Target, a bacterial DUF4145 domain-containing protein: MNTQPSPNFAFLAYHDARLVALATQAEEHFARDPAVTLFKLRQFGEVLAKRAAAKVALFVDPDEKQQFLIDRLFDRGAIGATQKQLFHDLRRVGNAAVHEDRGDHAEALHQLRMARELAVWFQRKVDSDYFEEG

Starting binder, a nanobody (VHH): EVQLQASGGGFVQPGGSLRLSCAASGSLTKSDEWGWFRQAPGKEREFVSAIENGREVISYYADSVKGRFTISRDNSKNTVYLQMNSLRAEDTATYYCAPMYSRYVRSDYDYWGQGTQVTVSS

The two are predicted to dock like this:
């Protein structure tokens, strides 16, 4: 119950509180259960991709698989090659967590870093578009 | 050839402090992600702290050490530190440092080295 929003992701609260909640939970689980961290980061990537789609008015079927959404975002120019790879890494690693050694802190730490890179990218993109809303 | 050397352990009274160091050589000198782990006799190795030094420096701590331990990195020396304050008997363990690469670039964790013993006892 003692959970404060992650300072590393708190700037996303203005856009979608779920992003902050998922990232906070990912960080909270990191020390004891890095597999849960990876699962939470997969969910974080799903929510963020949908937020990015909304920013460019791209329709997303609620049942669309994350893989196809990421590819459509890239094909439409909404994300670059770097973001596409980061989104897919979160998806693939989260899906594969059950196949690998449980509690792999190295993978979870790296994916926390990559999720932060995506969060910073999203904030910068929104700041640019937000400035243009008159 | 890859070598990890954790050092700085010793005997200390409860409430005391120690500073551990971890130096890396070879391909590991380029890692931006480092961790400290510890293992007490008869127990499984457990996570202590991690640092990522990408765009910004971000640190993580096990609940049992949060507020007492501080991880840091000297960017110029490829050395990671663990400052341990307010030490308790339950902190007694062999401490290991490790690079925390994505597993896509690592083959295993056998590079833990000998570690450094920390013993907290009155």
């Amino acid at each position: 119950m003692n959970t404060q929003p992650s300072p590393n992701f708190a700037f996303l609260a203005y856009h979608d509180a779920r992003l902050v909640a998922l990232a906070t939970q990912a960080e909270e689980h990191f020390a004891r259960d890095p597999a849960v961290t990876l699962f939470k980061l997969r969910q974080f990537g799903e929510v963020l991709a949908k937020r990015a789609a909304a920013k460019v008015a791209l329709f997303v079927d609620p049942d669309e698989k994350q893989q196809f959404l990421i590819d459509r975002l890239f094909d439409r120019g909404a994300i670059g090659a770097t973001q596409k790879q980061l989104f897919h890494d979160l998806r693939r690693v989260g899906n594969a967590a059950v196949h690998e050694d449980r509690g792999d802190h190295a993978e979870a730490l790296h994916q926390l870093r990559m999720a932060r890179e995506l969060a910073v990218w999203f904030q910068r993109k929104v700041d640019s578009d937000y400035f243009e809303e008159g | 050839e890859v070598q990890l050397q954790a050092s700085g352990g010793g005997f200390v009274q409860p409430g005391g402090s120690l500073r551990l160091s971890c130096a890396a050589s070879g391909s590991l000198t380029k890692s931006d992600e480092w961790g400290w782990f510890r293992q007490a006799p008869g127990k499984e190795r457990e996570f202590v702290s991690a640092i990522e030094n990408g765009r910004e420096v971000i640190s993580y701590y096990a609940d049992s050490v949060k507020g007492r331990f501080t991880i840091s990195r000297d960017n110029s020396k490829n050395t990671v530190y663990l400052q341990m304050n307010s030490l308790r008997a339950e902190d007694t363990a062999t401490y290991y440092c490790a690079p925390m690469y994505s597993r896509y670039v690592r083959s295993d964790y056998d590079y833990w080295g000998q570690g450094t013993q920390v013993t907290v006892s009155s």

The site is mostly helical. The binder's framework residues F37, F47 and Y60 cover a patch that includes target F30, H105 and L109. Acidic side chains in CDR1 and CDR2 pair with target R113 and R116, while M100 in CDR3 rests against target H105, A106 and L109. Numbering is sequential along each chain and follows no antibody scheme.

All structures and binding effects here come from computation, not experiment. Each mutant is built on, and compared with, the best design so far, called the reference.

## Mutant 1

What does I58->V/Y101->F do? I58 in CDR2 lies against target N8 and R116, and Y101 in CDR3 grazes target A106 and E107.

Predicted binding is much weaker, and the starting design remains the reference. The mutant cannot be placed reliably on the target, so contacts cannot show whether the lost methyl group or the lost hydroxyl matters more.

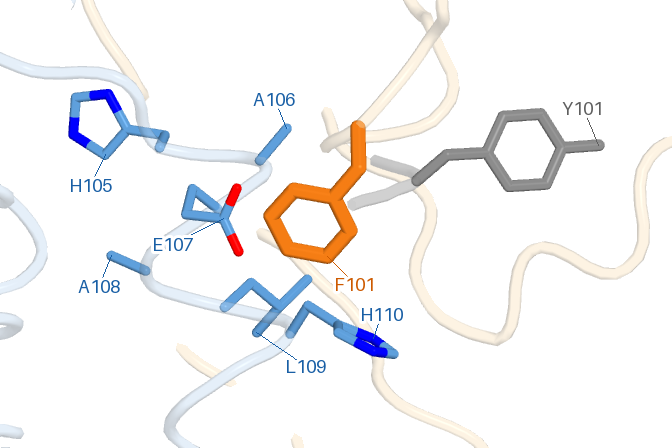
Y101->F overlaid on the reference pose near target A106, E107 and H110, with the old side chain gray, the new one orange and target residues blue. Throughout, dashed lines are the polar contacts of just the one model drawn; the text goes by what most predictions agree on, which may be fewer bonds.

## Mutant 2

How does the acidic pair Y101->E/S102->D fare? Both original residues brush target E107, and Y101 also skims A106.

Predicted affinity decreases sharply. No dependable pose emerges, but placing new carboxylates beside target E107 plausibly causes repulsion.

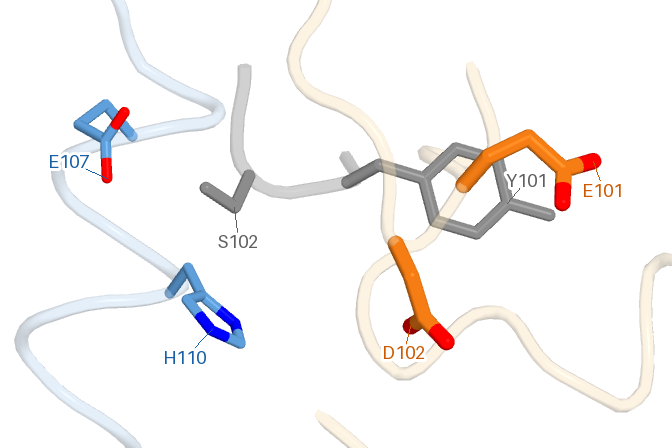
Y101->E/S102->D overlaid on the reference pose beside target E107 and H110.

## Mutant 3

What follows from Y104->F/Y109->T? Neither of these CDR3 tyrosines makes lasting contact with the target in the starting design.

The mutant is a far poorer predicted binder, with an uncertain placement. The contacts do not explain this, though either tyrosine might support the loop's shape.

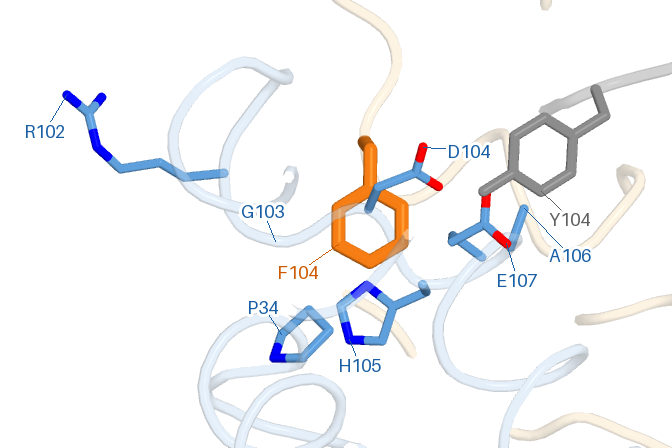
Y104->F overlaid on the reference pose near target H105, A106 and E107.

## Mutant 4

What happens when D32->N/E56->V removes two negative charges? D32 in CDR1 forms a salt bridge with target R113, and E56 in CDR2 forms one with target R116.

Predicted affinity increases greatly, and this mutant becomes the reference. N32 only grazes R113, V56 leans on R116, and binder E52 gains contact with target L109. Exposed salt bridges often repay little of the cost of shedding water, which may make these dispensable. Neither replacement can be credited alone.

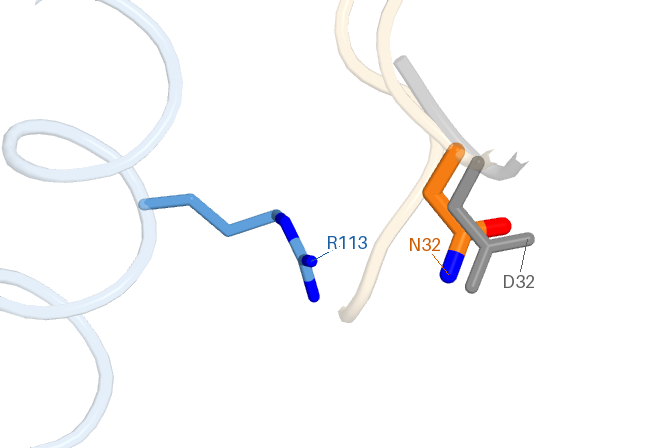
D32->N beside target R113.

## Mutant 5

What is the effect of I58->Y/D108->N? I58 now touches just target N8, while binder D108 in CDR3 has no stable contact.

The pair is predicted to impair binding severely and is dropped. Y58 reaches target P7 and E27, and N108 stays clear of the target. Elsewhere, binder E33 loses its packing against target H110, A50 leaves target L109, and R55 loses a salt bridge to target E117. The bulky ring may push the interface out of register.

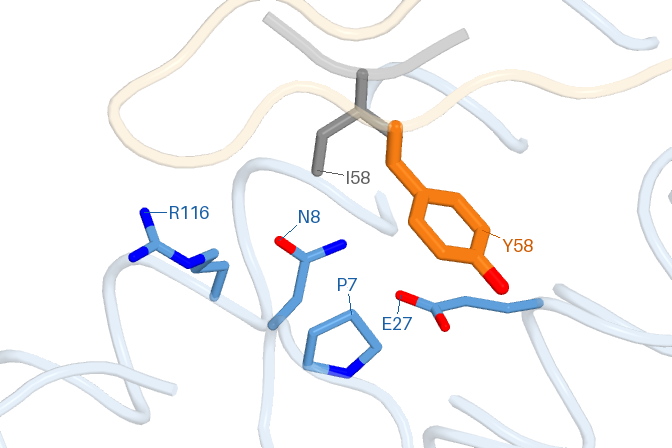
I58->Y among target P7, N8, E27 and R116.

## Mutant 6

How does the binder respond to E33->L/M100->Y? E33 in CDR1 lies against target L109, hydrogen-bonds to H110 and forms a salt bridge with R113. M100 sits against target H105, A106 and L109.

Predicted binding is greatly reduced, and no reliable complex is found. Leucine cannot make the polar bonds of glutamate, and a rigid tyrosine may not fit where flexible methionine does. Either could account for the loss.

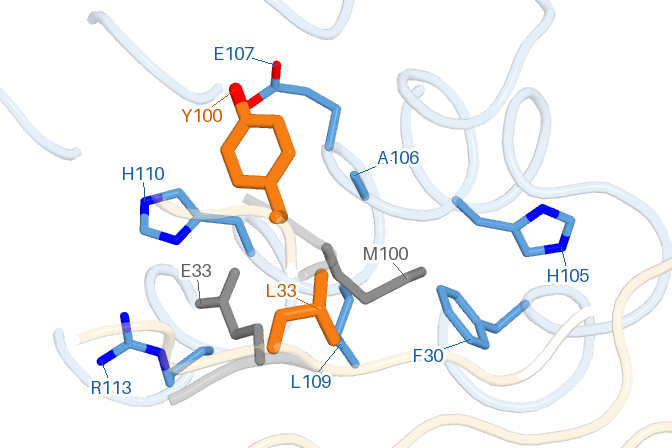
E33->L/M100->Y overlaid on the reference pose near target H105, L109, H110 and R113.

## Mutant 7

What comes of E52->Y/S102->P? E52 in CDR2 lies against target L109 and R113, whereas S102 has no persistent contact in this reference.

Predicted binding is stronger, and both replacements enter the reference. Y52 keeps those neighbors and adds target L112, P102 meets target H110, and binder Y60 gains a hydrogen bond to target E27. A ring probably suits the leucine patch better than a carboxylate does, although proline may also contribute.

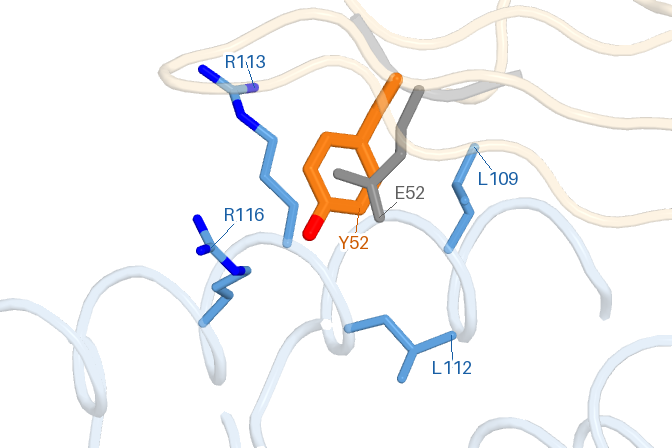
E52->Y beside target L109, L112, R113 and R116.

## Mutant 8

Where does N32->L/I58->G lead? N32 lies against target R113 in this reference, and I58 against target N8.

Predicted affinity falls steeply, so the reference stands. The binder adopts a different pose, in which neither new residue holds a contact. Glycine removes a side chain and loosens the backbone, which may unsettle CDR2, but leucine's share is unknown.

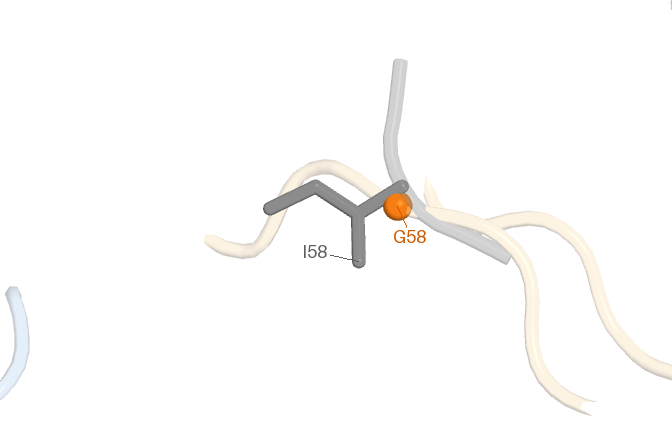
I58->G with the reference binder overlaid on the mutant's pose, and no target residue near enough to draw.

## Mutant 9

What do the leucines of Y52->L/P102->L bring? Y52 covers target L109, L112 and R113, and P102 touches target H110.

This is a better predicted binder and takes over as the reference. L52 retains L109 and R113, while L102 has no lasting contact and binder Y101 now meets H110. Binder E33 loses touch with target L109, and R55 with target E117. The contacts do not readily explain the gain, but they suggest that a nonpolar side chain at 52 need not be aromatic.

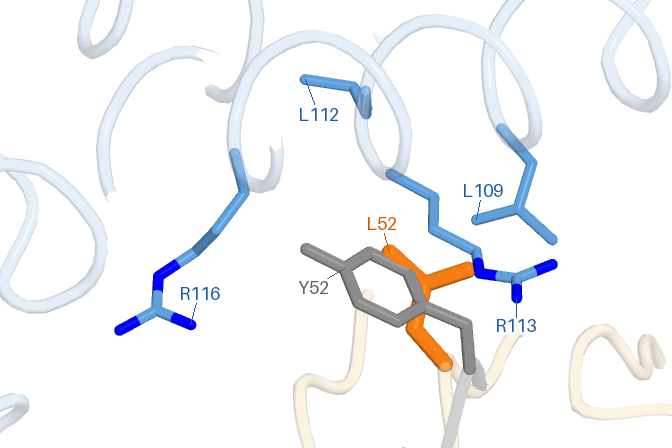
Y52->L beside target L109, L112, R113 and R116.

## Mutant 10

What changes with I58->M/Y104->S? I58 contacts target N8. In the current reference, Y104 lies across target A106, E107 and H110 and hydrogen-bonds to Q111.

Predicted binding is reduced, and the mutant is set aside. M58 keeps N8 and extends to target R116, but S104 no longer holds on to the target. Losing the tyrosine's broad contact is the likelier cause.

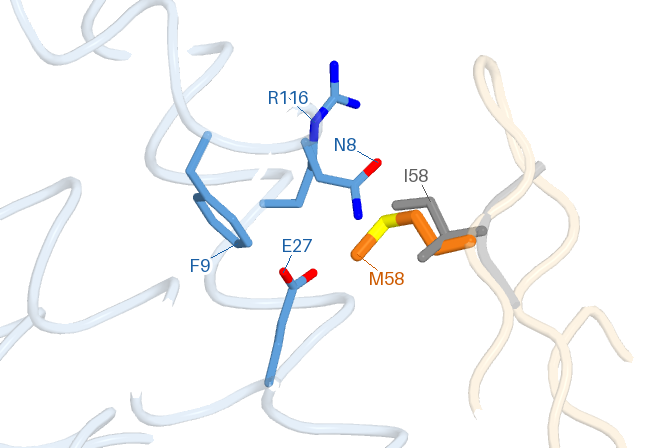
I58->M near target N8, F9, E27 and R116.

## Mutant 11

How does N32->F/E33->D turn out? N32 skims target R113, while E33 bonds to both target H110 and R113.

Predicted binding is far weaker. F32 finds no steady partner. D33 keeps the salt bridge and touches target L109, but loses H110. Binder I58 gains target R116, while A50 parts from target F30 and Y101 from H110. Aspartate seems too short to bond to H110 and R113 together, and the phenylalanine may add to the cost.

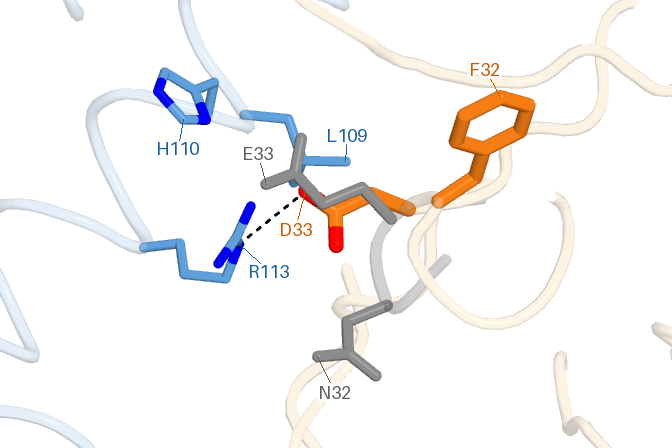
N32->F/E33->D near target L109, H110 and R113.

## Mutant 12

What does a charge reversal do in R55->D/I58->M? R55 in CDR2 sits near the like charge of target R124, and I58 touches target N8.

Predicted binding is essentially unchanged, so the reference is kept. D55 forms a salt bridge with target R116, M58 contacts target N8, F9 and R116, and binder V56 also meets R116. These additions either bring little or are offset by unseen costs. Methionine appears tolerable here, which supports the view that Y104->S caused the loss in mutant 10.

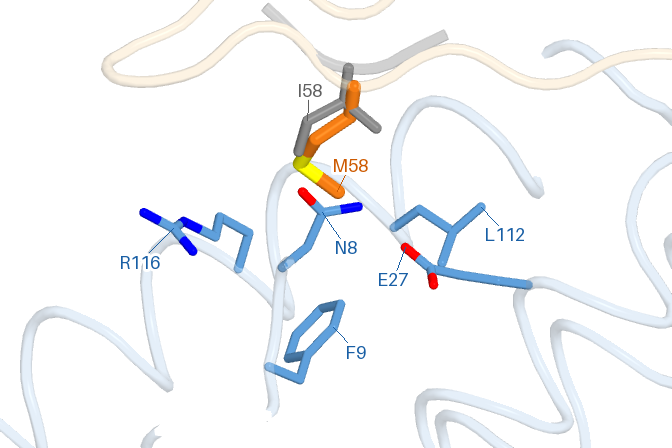
I58->M among target N8, F9, L112 and R116.

## Mutant 13

What results from the serines of E33->S/Y104->S? E33 links target H110 and R113, and Y104 spans target A106, E107, H110 and Q111.

Predicted affinity decreases drastically, and the pose is unresolved. Serine is probably too small for either role, leaving H110 short of partners on both sides.

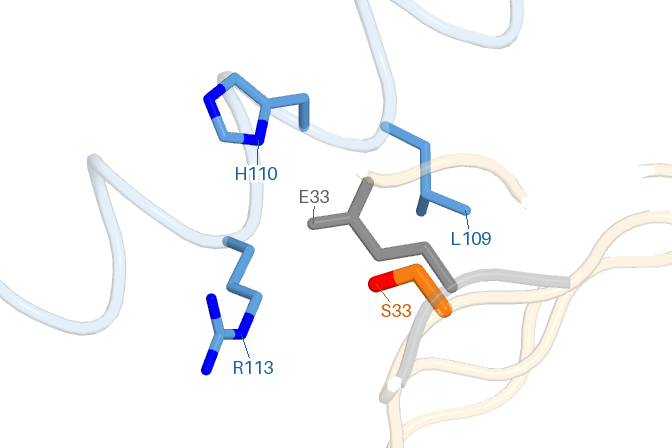
E33->S near target L109, H110 and R113.

## Mutant 14

How do the polar replacements L52->N/Y104->T perform? L52 nestles against target L109 and R113, while Y104 covers the target helix around E107 and H110.

They are predicted to impair binding heavily, and no trustworthy pose is obtained. Asparagine is likely a poor match for L109, and threonine lacks tyrosine's reach, but their effects cannot be separated.

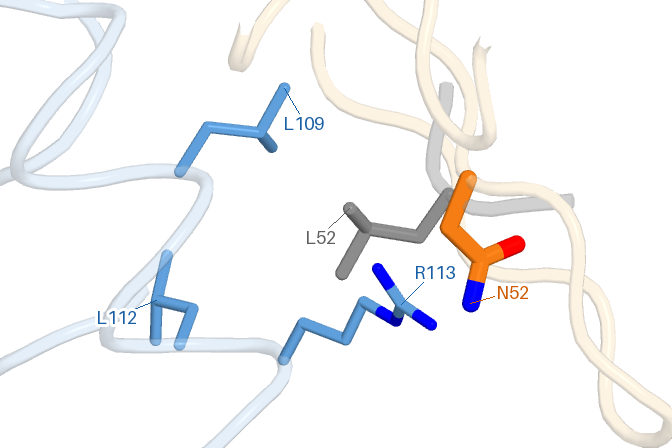
L52->N overlaid on the reference pose beside target L109, L112 and R113.

## Mutant 15

What about E33->D/R55->H? E33 engages target H110 and R113, and R55 lies close to target R124.

The mutant is a poorer predicted binder. D33 again keeps the R113 salt bridge and loses H110, while H55 makes no regular contact. Since an earlier change at 55 came with little net effect, the shortened acid is the more probable cause.

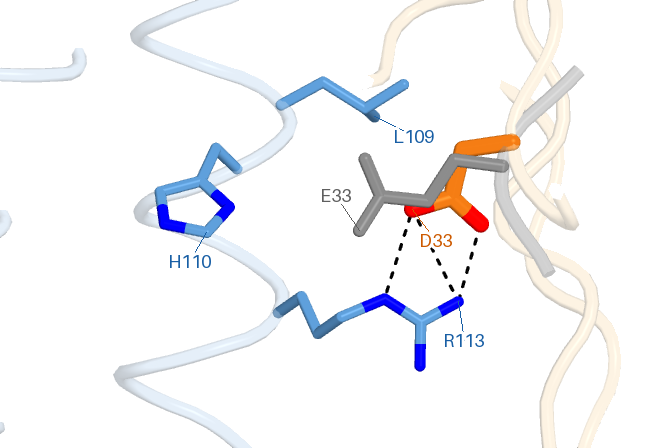
E33->D near target L109, H110 and R113.

## Mutant 16

How does N32->E/R103->V compare? N32 makes only glancing contact with target R113, as does R103 in CDR3 with target A106.

Predicted binding is much reduced, even though E32 forms a salt bridge with R113. V103 has no enduring contact. As in mutant 4, an acid at 32 goes with the poorer design, perhaps because it competes with binder E33. Removing R103 could also disturb CDR3.

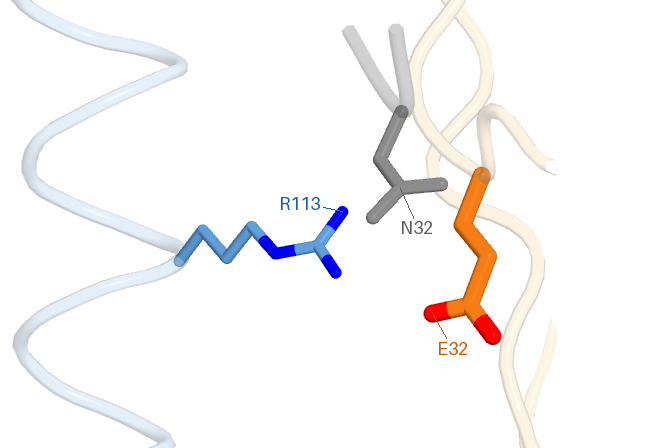
N32->E beside target R113.

## Mutant 17

What is the outcome of I58->L/Y104->L? I58 touches target N8, and Y104 combines packing on the target helix with a hydrogen bond to target Q111.

Predicted affinity decreases greatly, and the reference holds. L58 still touches N8, and L104 still meets target A106, E107 and H110, but the Q111 bond is gone. That bond may matter, yet serine also loses it in a milder setback, so leucine's shape at either position may add a penalty.

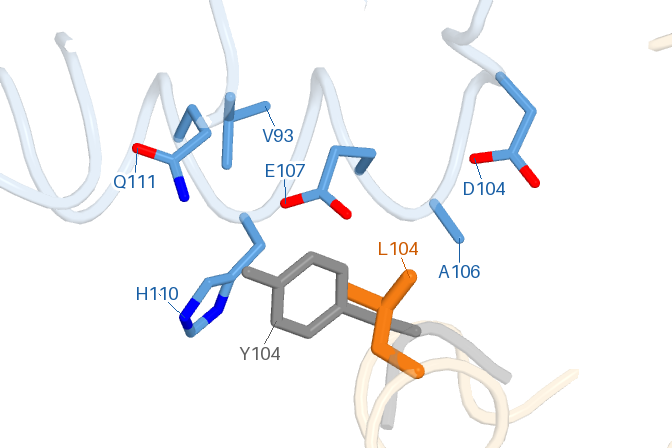
Y104->L near target A106, E107, H110 and Q111.

## The resulting design

The best design is mutant 9, a far better predicted binder than the start, with a confidently modelled interface. Overall, it carries D32->N/E52->L/E56->V/S102->L.

Its sequence: EVQLQASGGGFVQPGGSLRLSCAASGSLTKSNEWGWFRQAPGKEREFVSAILNGRVVISYYADSVKGRFTISRDNSKNTVYLQMNSLRAEDTATYYCAPMYLRYVRSDYDYWGQGTQVTVSS

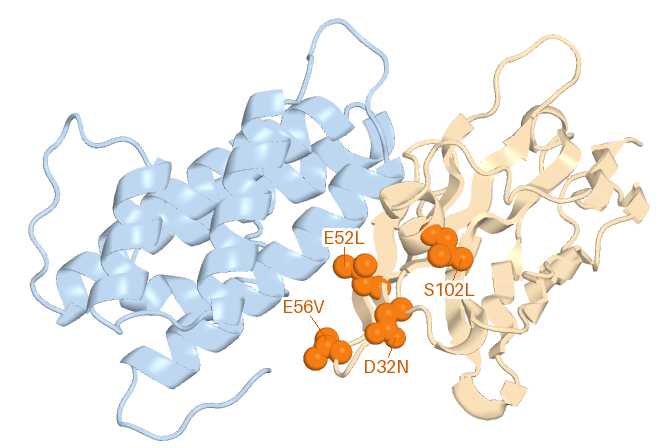
The whole final complex, with the target pale blue, the binder pale orange and side chains that differ from the start as orange spheres.

## What the target wants

The predictions favor a largely nonpolar core over target F30, H105 and L109, supplied by binder F37, F47, A50, L52, Y60 and M100. Of these, F37, F47, A50 and Y60 are never varied, so their importance rests on contacts alone. Position 52 does well with tyrosine or leucine.

Around that core, they favor specific polar bonds: glutamate at 33, long enough to reach both target H110 and R113, tyrosine at 104 to cover the helix and bond to target Q111, and Y60 bonding to target E27. Binder Y101 adds contact with H110. Position 58 suits isoleucine and seems to accept methionine, while neutral N32 and V56 together outperform the original acids.

Because replacements come in pairs, individual assignments remain inferences. Still, the predictions argue against shortening E33, replacing Y104, putting glycine or a ring at 58, and adding acids near target E107. Nor do they reward offering an acid to every target arginine, since extra salt bridges bring no predicted gain in these mutants.